# Reading a minibinder interface on TonB

The target is the energy transducer TonB from an unclassified *Acidocella*, possibly just one domain of the protein.

Target sequence: PSADQLGLFRQSMRDAVQAVANQVYPAAAQMAGQSGAAEVTFTYDNGQVTGIALSRSSGYPLLDQAALQAARIAHYPMPPQGFAGRVYSVTVEVIFRAAATSVDGD

Starting binder, 73 residues: MTKKEKVIKILFEKLKSYPGFDKILKKKGVSEEEFYKKILKPFKKIEADFMLEKIKKLTPEEVKFLIKYILKN

In silico complex, binder last:
Amino acid sequence: PSADQLGLFRQSMRDAVQAVANQVYPAAAQMAGQSGAAEVTFTYDNGQVTGIALSRSSGYPLLDQAALQAARIAHYPMPPQGFAGRVYSVTVEVIFRAAATSVDGD
Amino acid sequence: MTKKEKVIKILFEKLKSYPGFDKILKKKGVSEEEFYKKILKPFKKIEADFMLEKIKKLTPEEVKFLIKYILKN
């Protein structure tokens, strides 16, 4: 498979993890104003992931744990034709971003 | 009881349900009454942003964090 196809595939996996991360952003972290990004590395094998590890801390344990959980429960895409039967080492950045500052639109 | 006081009381009960609550307070030299009246009730940051549904979703790890965070401030 081409580098472009691999890049798109890796992006789709990142998007799957980020969608879950947005849903599991810990309420306590939000209340404390904690935001940032963590890096998570895992092995991808035909829709399944193993060896999920934190490769760079966000600086906040609650966010780090949420990033690991997001990677664990994400709904990963199936590999496109040409990627099946291969095992990948994948690193994704998981972003926890606070809501916009003003609700009244100042 | 006001809506604000009700939410704070429910949060207090949630924090108290953490098995290590008494130990954390004892380590800081803070009584339960002191925590509620002098620390939790006047804690402005939580009062404005708390909703009952967020309190219900707090995991034990999040509760432990919040107890320490509130005591720090």

The site centres on a largely nonpolar, partly helical stretch from target Pro26 to Gln34, with target Leu62 nearby. The binder initially meets it with Leu58 and four residues of helix 5: Glu62, Phe65, Leu66 and Tyr69.

All structures and outcomes here are computational predictions, not measurements. Each candidate makes one substitution in the baseline, the best binder so far.

## 1. Ile55→Thr

Against the baseline, Ile55→Thr likely ties on binding. Neither side chain at this helix 4 position touches the target steadily, which may explain the indifference. Binder Leu58 loses its contact with target Ala28 at no apparent cost. The baseline is unchanged.

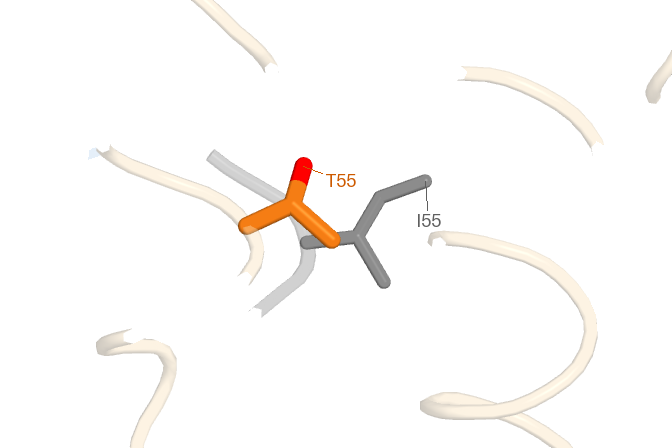
Ile55→Thr, with no target residue near enough to draw; close-ups show old side chains in gray, new ones in orange and target residues in blue. In every panel, a dashed line is a polar contact in that particular model; the discussion ignores those that don't recur across predictions.

## 2. Glu47→Lys

The Glu47→Lys variant's affinity probably rises above the baseline. The loop glutamate has no steady contact, and lysine only grazes target Ser102 and Val103. Such light contact explains little, though a positive charge may suit the target's acidic tail, which holds Asp104 and Asp106. Lys47 is carried forward.

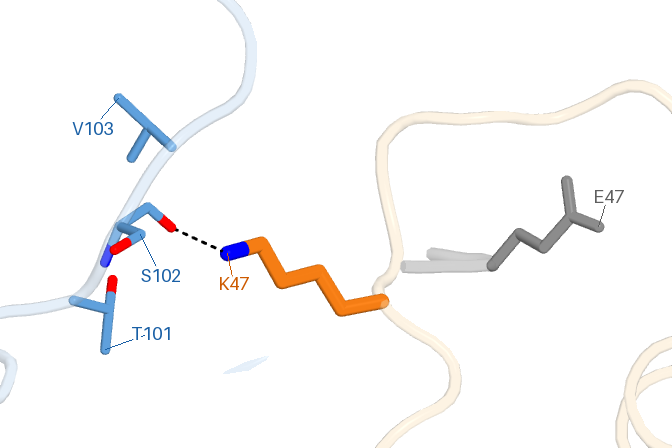
Glu47→Lys near target Thr101, Ser102 and Val103, with the old binder overlaid on the new pose.

## 3. Ile55→Thr

With Ile55→Thr added alongside Lys47, the binder is predicted to outbind the baseline. Threonine merely brushes target Met31, but binder Leu11 and Phe43 now pack against that methionine, and binder Phe50 meets target Gln30. The benefit therefore seems indirect. Notice that a substitution's effect can depend on its background. Thr55 joins the baseline.

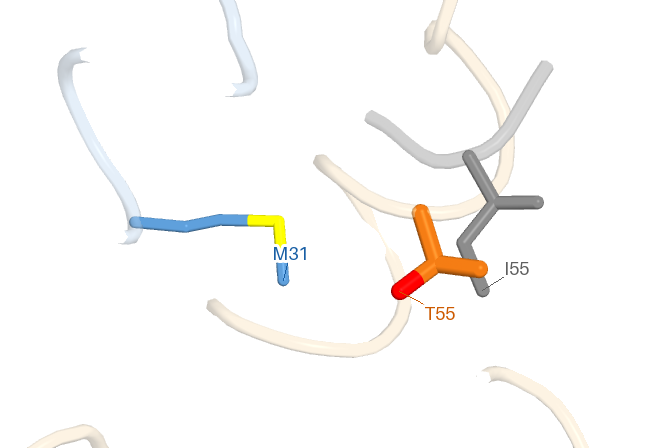
Ile55→Thr beside target Met31.

## 4. Lys47→Arg

Predicted binding after Lys47→Arg is weaker. Lysine has no steady contact in this baseline, whereas arginine lies against target Met31, Gly33 and Val103 and forms a backbone-to-backbone hydrogen bond with Met31. Binder Leu58 also reaches Met31. However, the contacts just gained by binder Leu11, Phe43 and Phe50 disappear, and they may be worth more than their replacements. Lys47 stays.

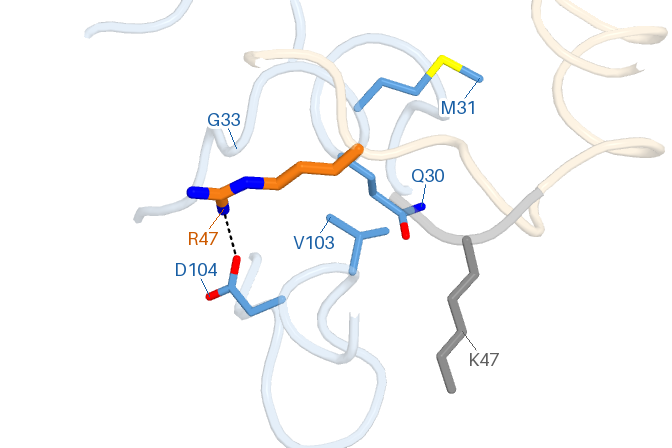
Lys47→Arg with target Gln30, Met31, Gly33, Val103 and Asp104, the old binder overlaid on the new pose.

## 5. Tyr69→Thr

If the binder undergoes Tyr69→Thr, its complex is expected to form far less readily. Tyrosine reaches from helix 5 to cover target Ala32 and hydrogen-bond to its backbone. Threonine makes no steady contact, presumably because it is too short to span the gap. Tyr69 is kept.

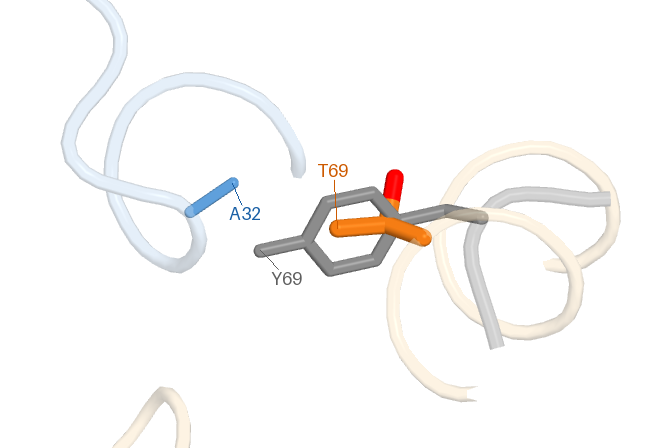
Tyr69→Thr opposite target Ala32.

## 6. Lys54→Val

When you put Lys54→Val into the binder, predicted affinity falls sharply. Lysine, on helix 4, rests against target Ala27, Gln30 and Met31 and hydrogen-bonds to Gln30. Valine keeps Ala27 and Met31 but loses Gln30 entirely. Its short reach may be responsible, along with branching at the beta carbon, which helices accommodate poorly. The baseline stands.

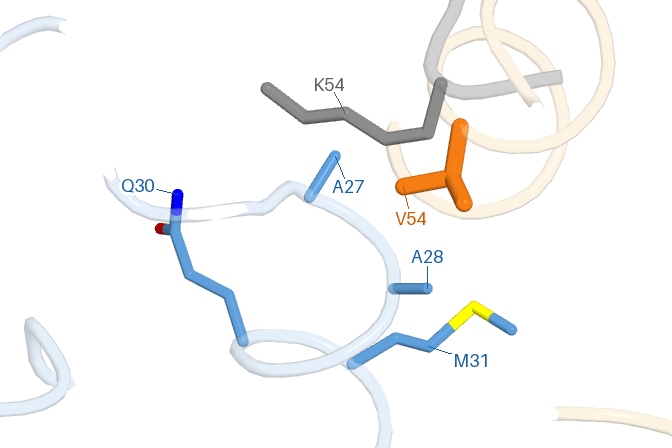
Lys54→Val with target Ala27, Ala28, Gln30 and Met31.

## 7. Phe43→Tyr

Against the baseline, Phe43→Tyr likely loses heavily on binding. The loop phenylalanine packs against target Met31, while tyrosine finds no steady contact. Binder Leu11 and Lys54 lose Met31 too. The added hydroxyl plausibly disturbs a snug, nonpolar cluster around the methionine. Phe43 remains.

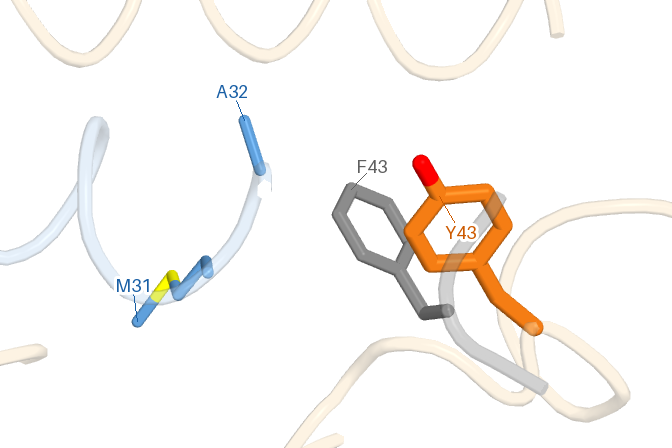
Phe43→Tyr near target Met31 and Ala32.

## 8. Phe50→Leu

The Phe50→Leu variant's affinity probably stays level with the baseline. The smaller leucine gives up this helix 4 position's contact with target Gln30, and binder Tyr69 loses its hydrogen bond to the target Ala32 backbone. Neither interaction appears essential here. The substitution is not adopted.

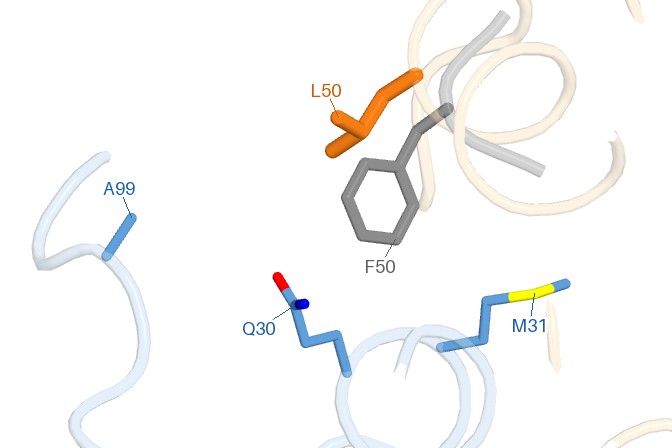
Phe50→Leu with target Gln30, Met31 and Ala99.

## 9. Glu62→Met

With Glu62→Met included, the binder is expected to underperform the baseline. Glutamate sits against target Pro26 and Ala28 and hydrogen-bonds to the backbone of Ala27 and Ala28. Methionine touches all three but loses the hydrogen bonds. Backbone NH groups at the start of a helix often lack partners, so a carboxylate probably serves them better. Glu62 stays.

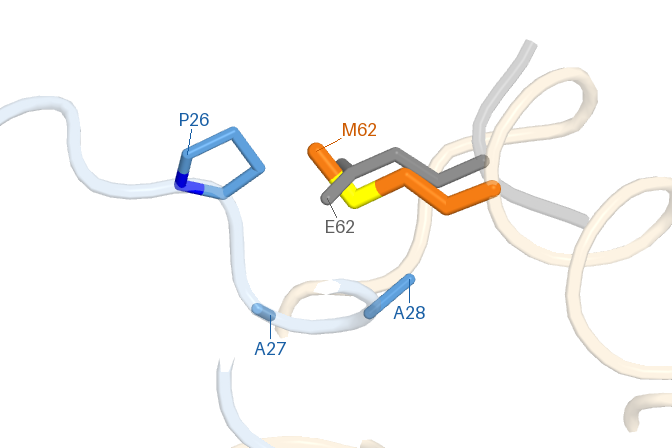
Glu62→Met beside target Pro26, Ala27 and Ala28.

## 10. Lys44→Arg

Modelled binding after Lys44→Arg is weaker. Neither loop residue touches the target steadily, yet the interface rearranges. Binder Lys47 gains a backbone hydrogen bond with target Met31, binder Thr55 packs against Met31, and binder Met51 meets target Ala27. Meanwhile, binder Leu11 and Phe43 leave Met31, and Phe50 leaves target Gln30. Those losses echo Lys47→Arg and may explain the result. Lys44 is retained.

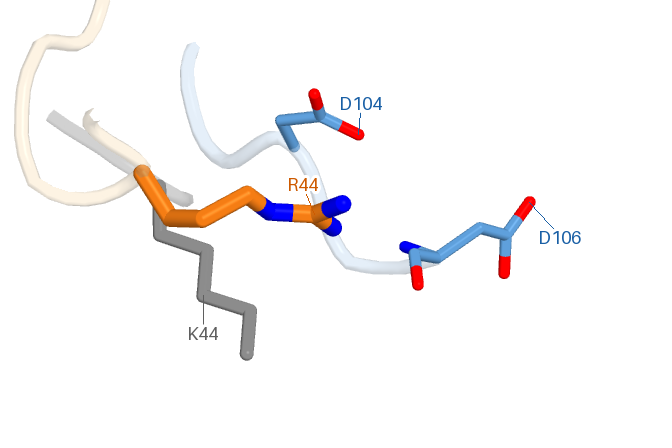
Lys44→Arg near target Asp104 and Asp106.

## 11. Phe50→Trp

With Phe50→Trp, the complex is predicted to form much less readily. Tryptophan still touches target Gln30, but the pose shifts, and binder Leu11, Phe43 and Ile46 all come away from target Met31. Since the smaller leucine is tolerated, excess bulk is the likely problem. Phe50 stays.

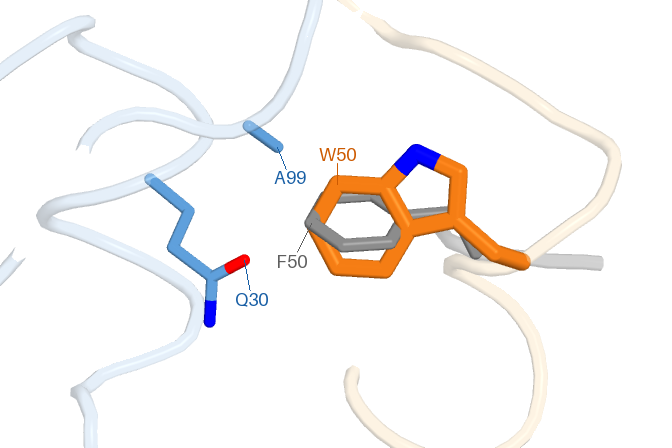
Phe50→Trp with target Gln30 and Ala99, the old binder overlaid on the new pose.

## 12. Phe65→Leu

Put Phe65→Leu into the binder, and computed affinity drops steeply. The helix 5 phenylalanine bridges target Ala28, Ala32 and Leu62. Leucine retains only target Leu62, and binder Tyr69 loses its hydrogen bond to Ala32. Small alanines leave room for a broad ring, which leucine apparently cannot fill. Phe65 is kept.

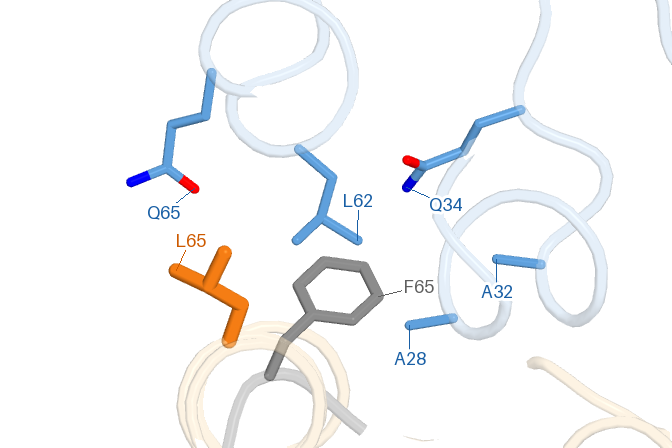
Phe65→Leu among target Ala28, Ala32, Gln34, Leu62 and Gln65.

## 13. Lys54→Leu

Against the baseline, Lys54→Leu likely wins on binding. Leucine preserves lysine's packing against target Ala27, Gln30 and Met31 without the Gln30 hydrogen bond, while binder Phe50 loses its Gln30 contact. Valine also lacks that bond, so reach and helix compatibility probably separate the two substitutions. Leucine offers both and avoids partly burying a charge. Leu54 enters the baseline.

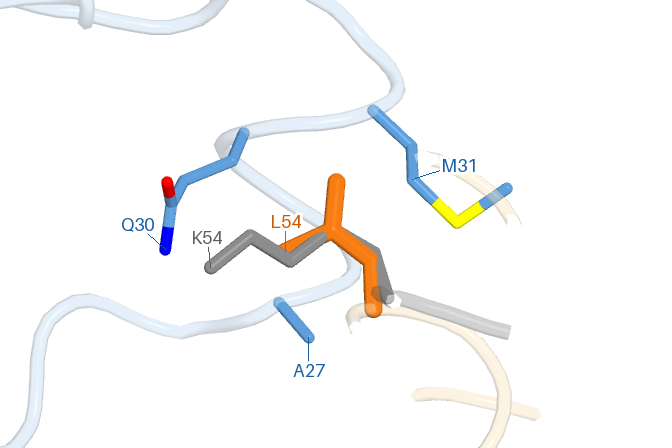
Lys54→Leu against target Ala27, Gln30 and Met31.

## 14. Phe65→Ile

The Phe65→Ile variant's affinity probably sinks far below the baseline. Isoleucine loses target Ala28 and Ala32 and only skims target Leu62. As with leucine here, hydrophobicity seems insufficient without the ring's shape. Phe65 remains.

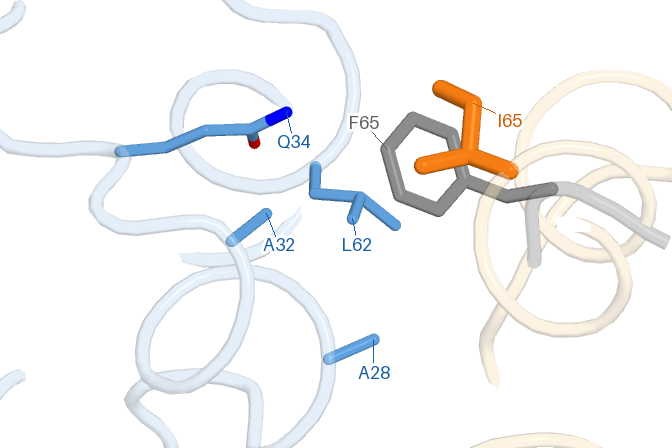
Phe65→Ile with target Ala28, Ala32, Gln34 and Leu62.

## 15. Tyr69→Trp

Carrying Tyr69→Trp, the binder is predicted to track the baseline closely. Both rings cover target Ala32, and binder Leu58 adds a contact with target Met31. Set beside the threonine result, this suggests that a large ring matters more than tyrosine's hydroxyl. The baseline keeps Tyr69.

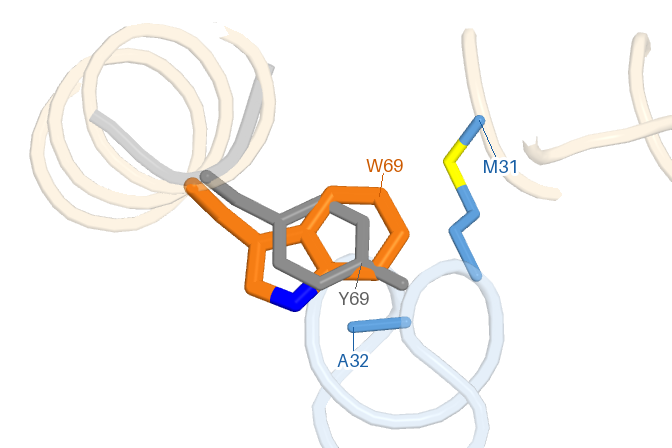
Tyr69→Trp near target Met31 and Ala32.

## 16. Phe50→Arg

Predicted binding after Phe50→Arg is about the same. Phenylalanine, which in this baseline rests on target Thr101, gives way to an arginine that hydrogen-bonds to target Gln30. Binder Met51 loses its contact with target Met31. These changes may offset each other, and a flexible arginine can probably avoid the crowding that a rigid tryptophan cannot. Phe50 is retained.

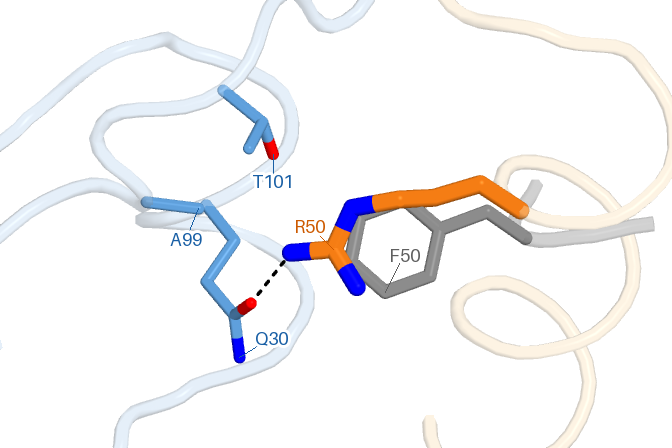
Phe50→Arg with target Gln30, Ala99 and Thr101.

## 17. Phe65→Asp

If the binder undergoes Phe65→Asp, the complex is expected to form far less readily. The prediction gives no reliable binding arrangement, so new contacts cannot be read. A short, charged side chain is presumably a poor match for the nonpolar patch of target Ala28, Ala32 and Leu62 that the ring covers. Phe65 stays.

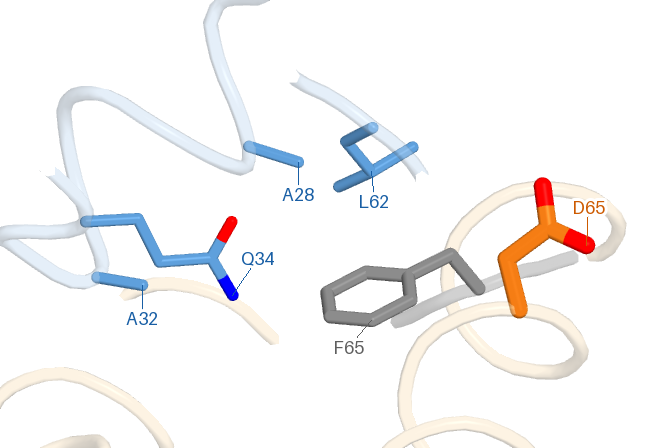
Phe65→Asp with target Ala28, Ala32, Gln34 and Leu62.

## 18. Phe65→Met

When you introduce Phe65→Met, predicted affinity falls a long way. Again the binder cannot be placed with confidence. Methionine is long and nonpolar, but it probably lacks the flat, rigid face that lets phenylalanine span target Ala28, Ala32 and Leu62. The baseline is unchanged.

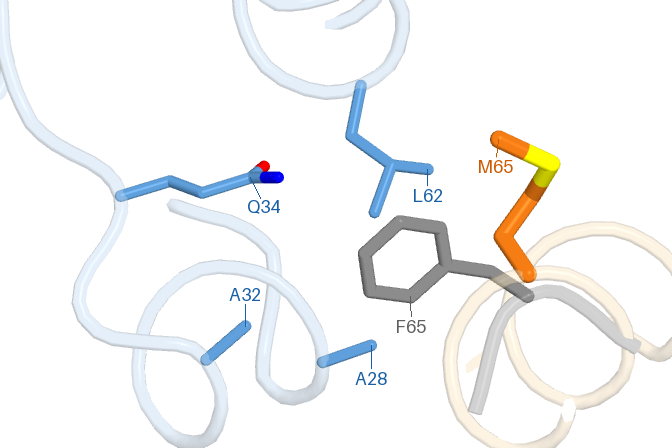
Phe65→Met with target Ala28, Ala32, Gln34 and Leu62, the variant overlaid on the earlier design's pose.

## What this target wants from a binder

The best design is candidate 13, which combines Glu47→Lys, Ile55→Thr and Lys54→Leu. It is predicted to bind far better than the starting binder, with a confidently modelled interface.

Final binder: MTKKEKVIKILFEKLKSYPGFDKILKKKGVSEEEFYKKILKPFKKIKADFMLELTKKLTPEEVKFLIKYILKN

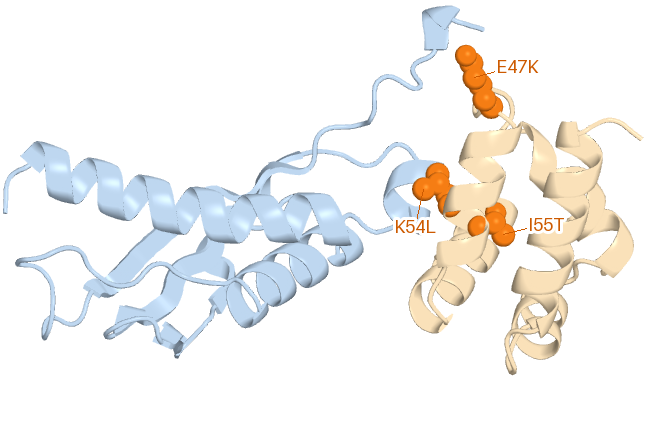
The whole final complex, with the target in pale blue, the binder in pale orange and side chains that differ from the start as orange spheres.

The predictions favor aromatic rings on binder helix 5. Phe65 spans target Ala28, Ala32 and Leu62, and no tested replacement comes close. Position 69 covers Ala32 with either tyrosine or tryptophan. Nearby, binder Glu62 supplies hydrogen bonds to the target backbone at Ala27 and Ala28.

They also favor a nonpolar enclosure for target Met31, built from binder Leu11, Phe43, Ile46, Met51, Leu54 and Leu66. Of the residues tried at position 54, leucine fits best. Binder Lys47 and Thr55 seem to help with little direct contact, and Thr55 shows a benefit only once Lys47 is present. Position 50 is more permissive, accepting phenylalanine, leucine or arginine.

The predictions argue against nonaromatic residues at binder position 65, short branched ones at 54 or 69, methionine at 62, a hydroxyl on the ring at 43 and tryptophan at 50. Even swapping lysine for arginine at 44 or 47 is disfavored, apparently because it pulls binder Leu11 and Phe43 away from target Met31.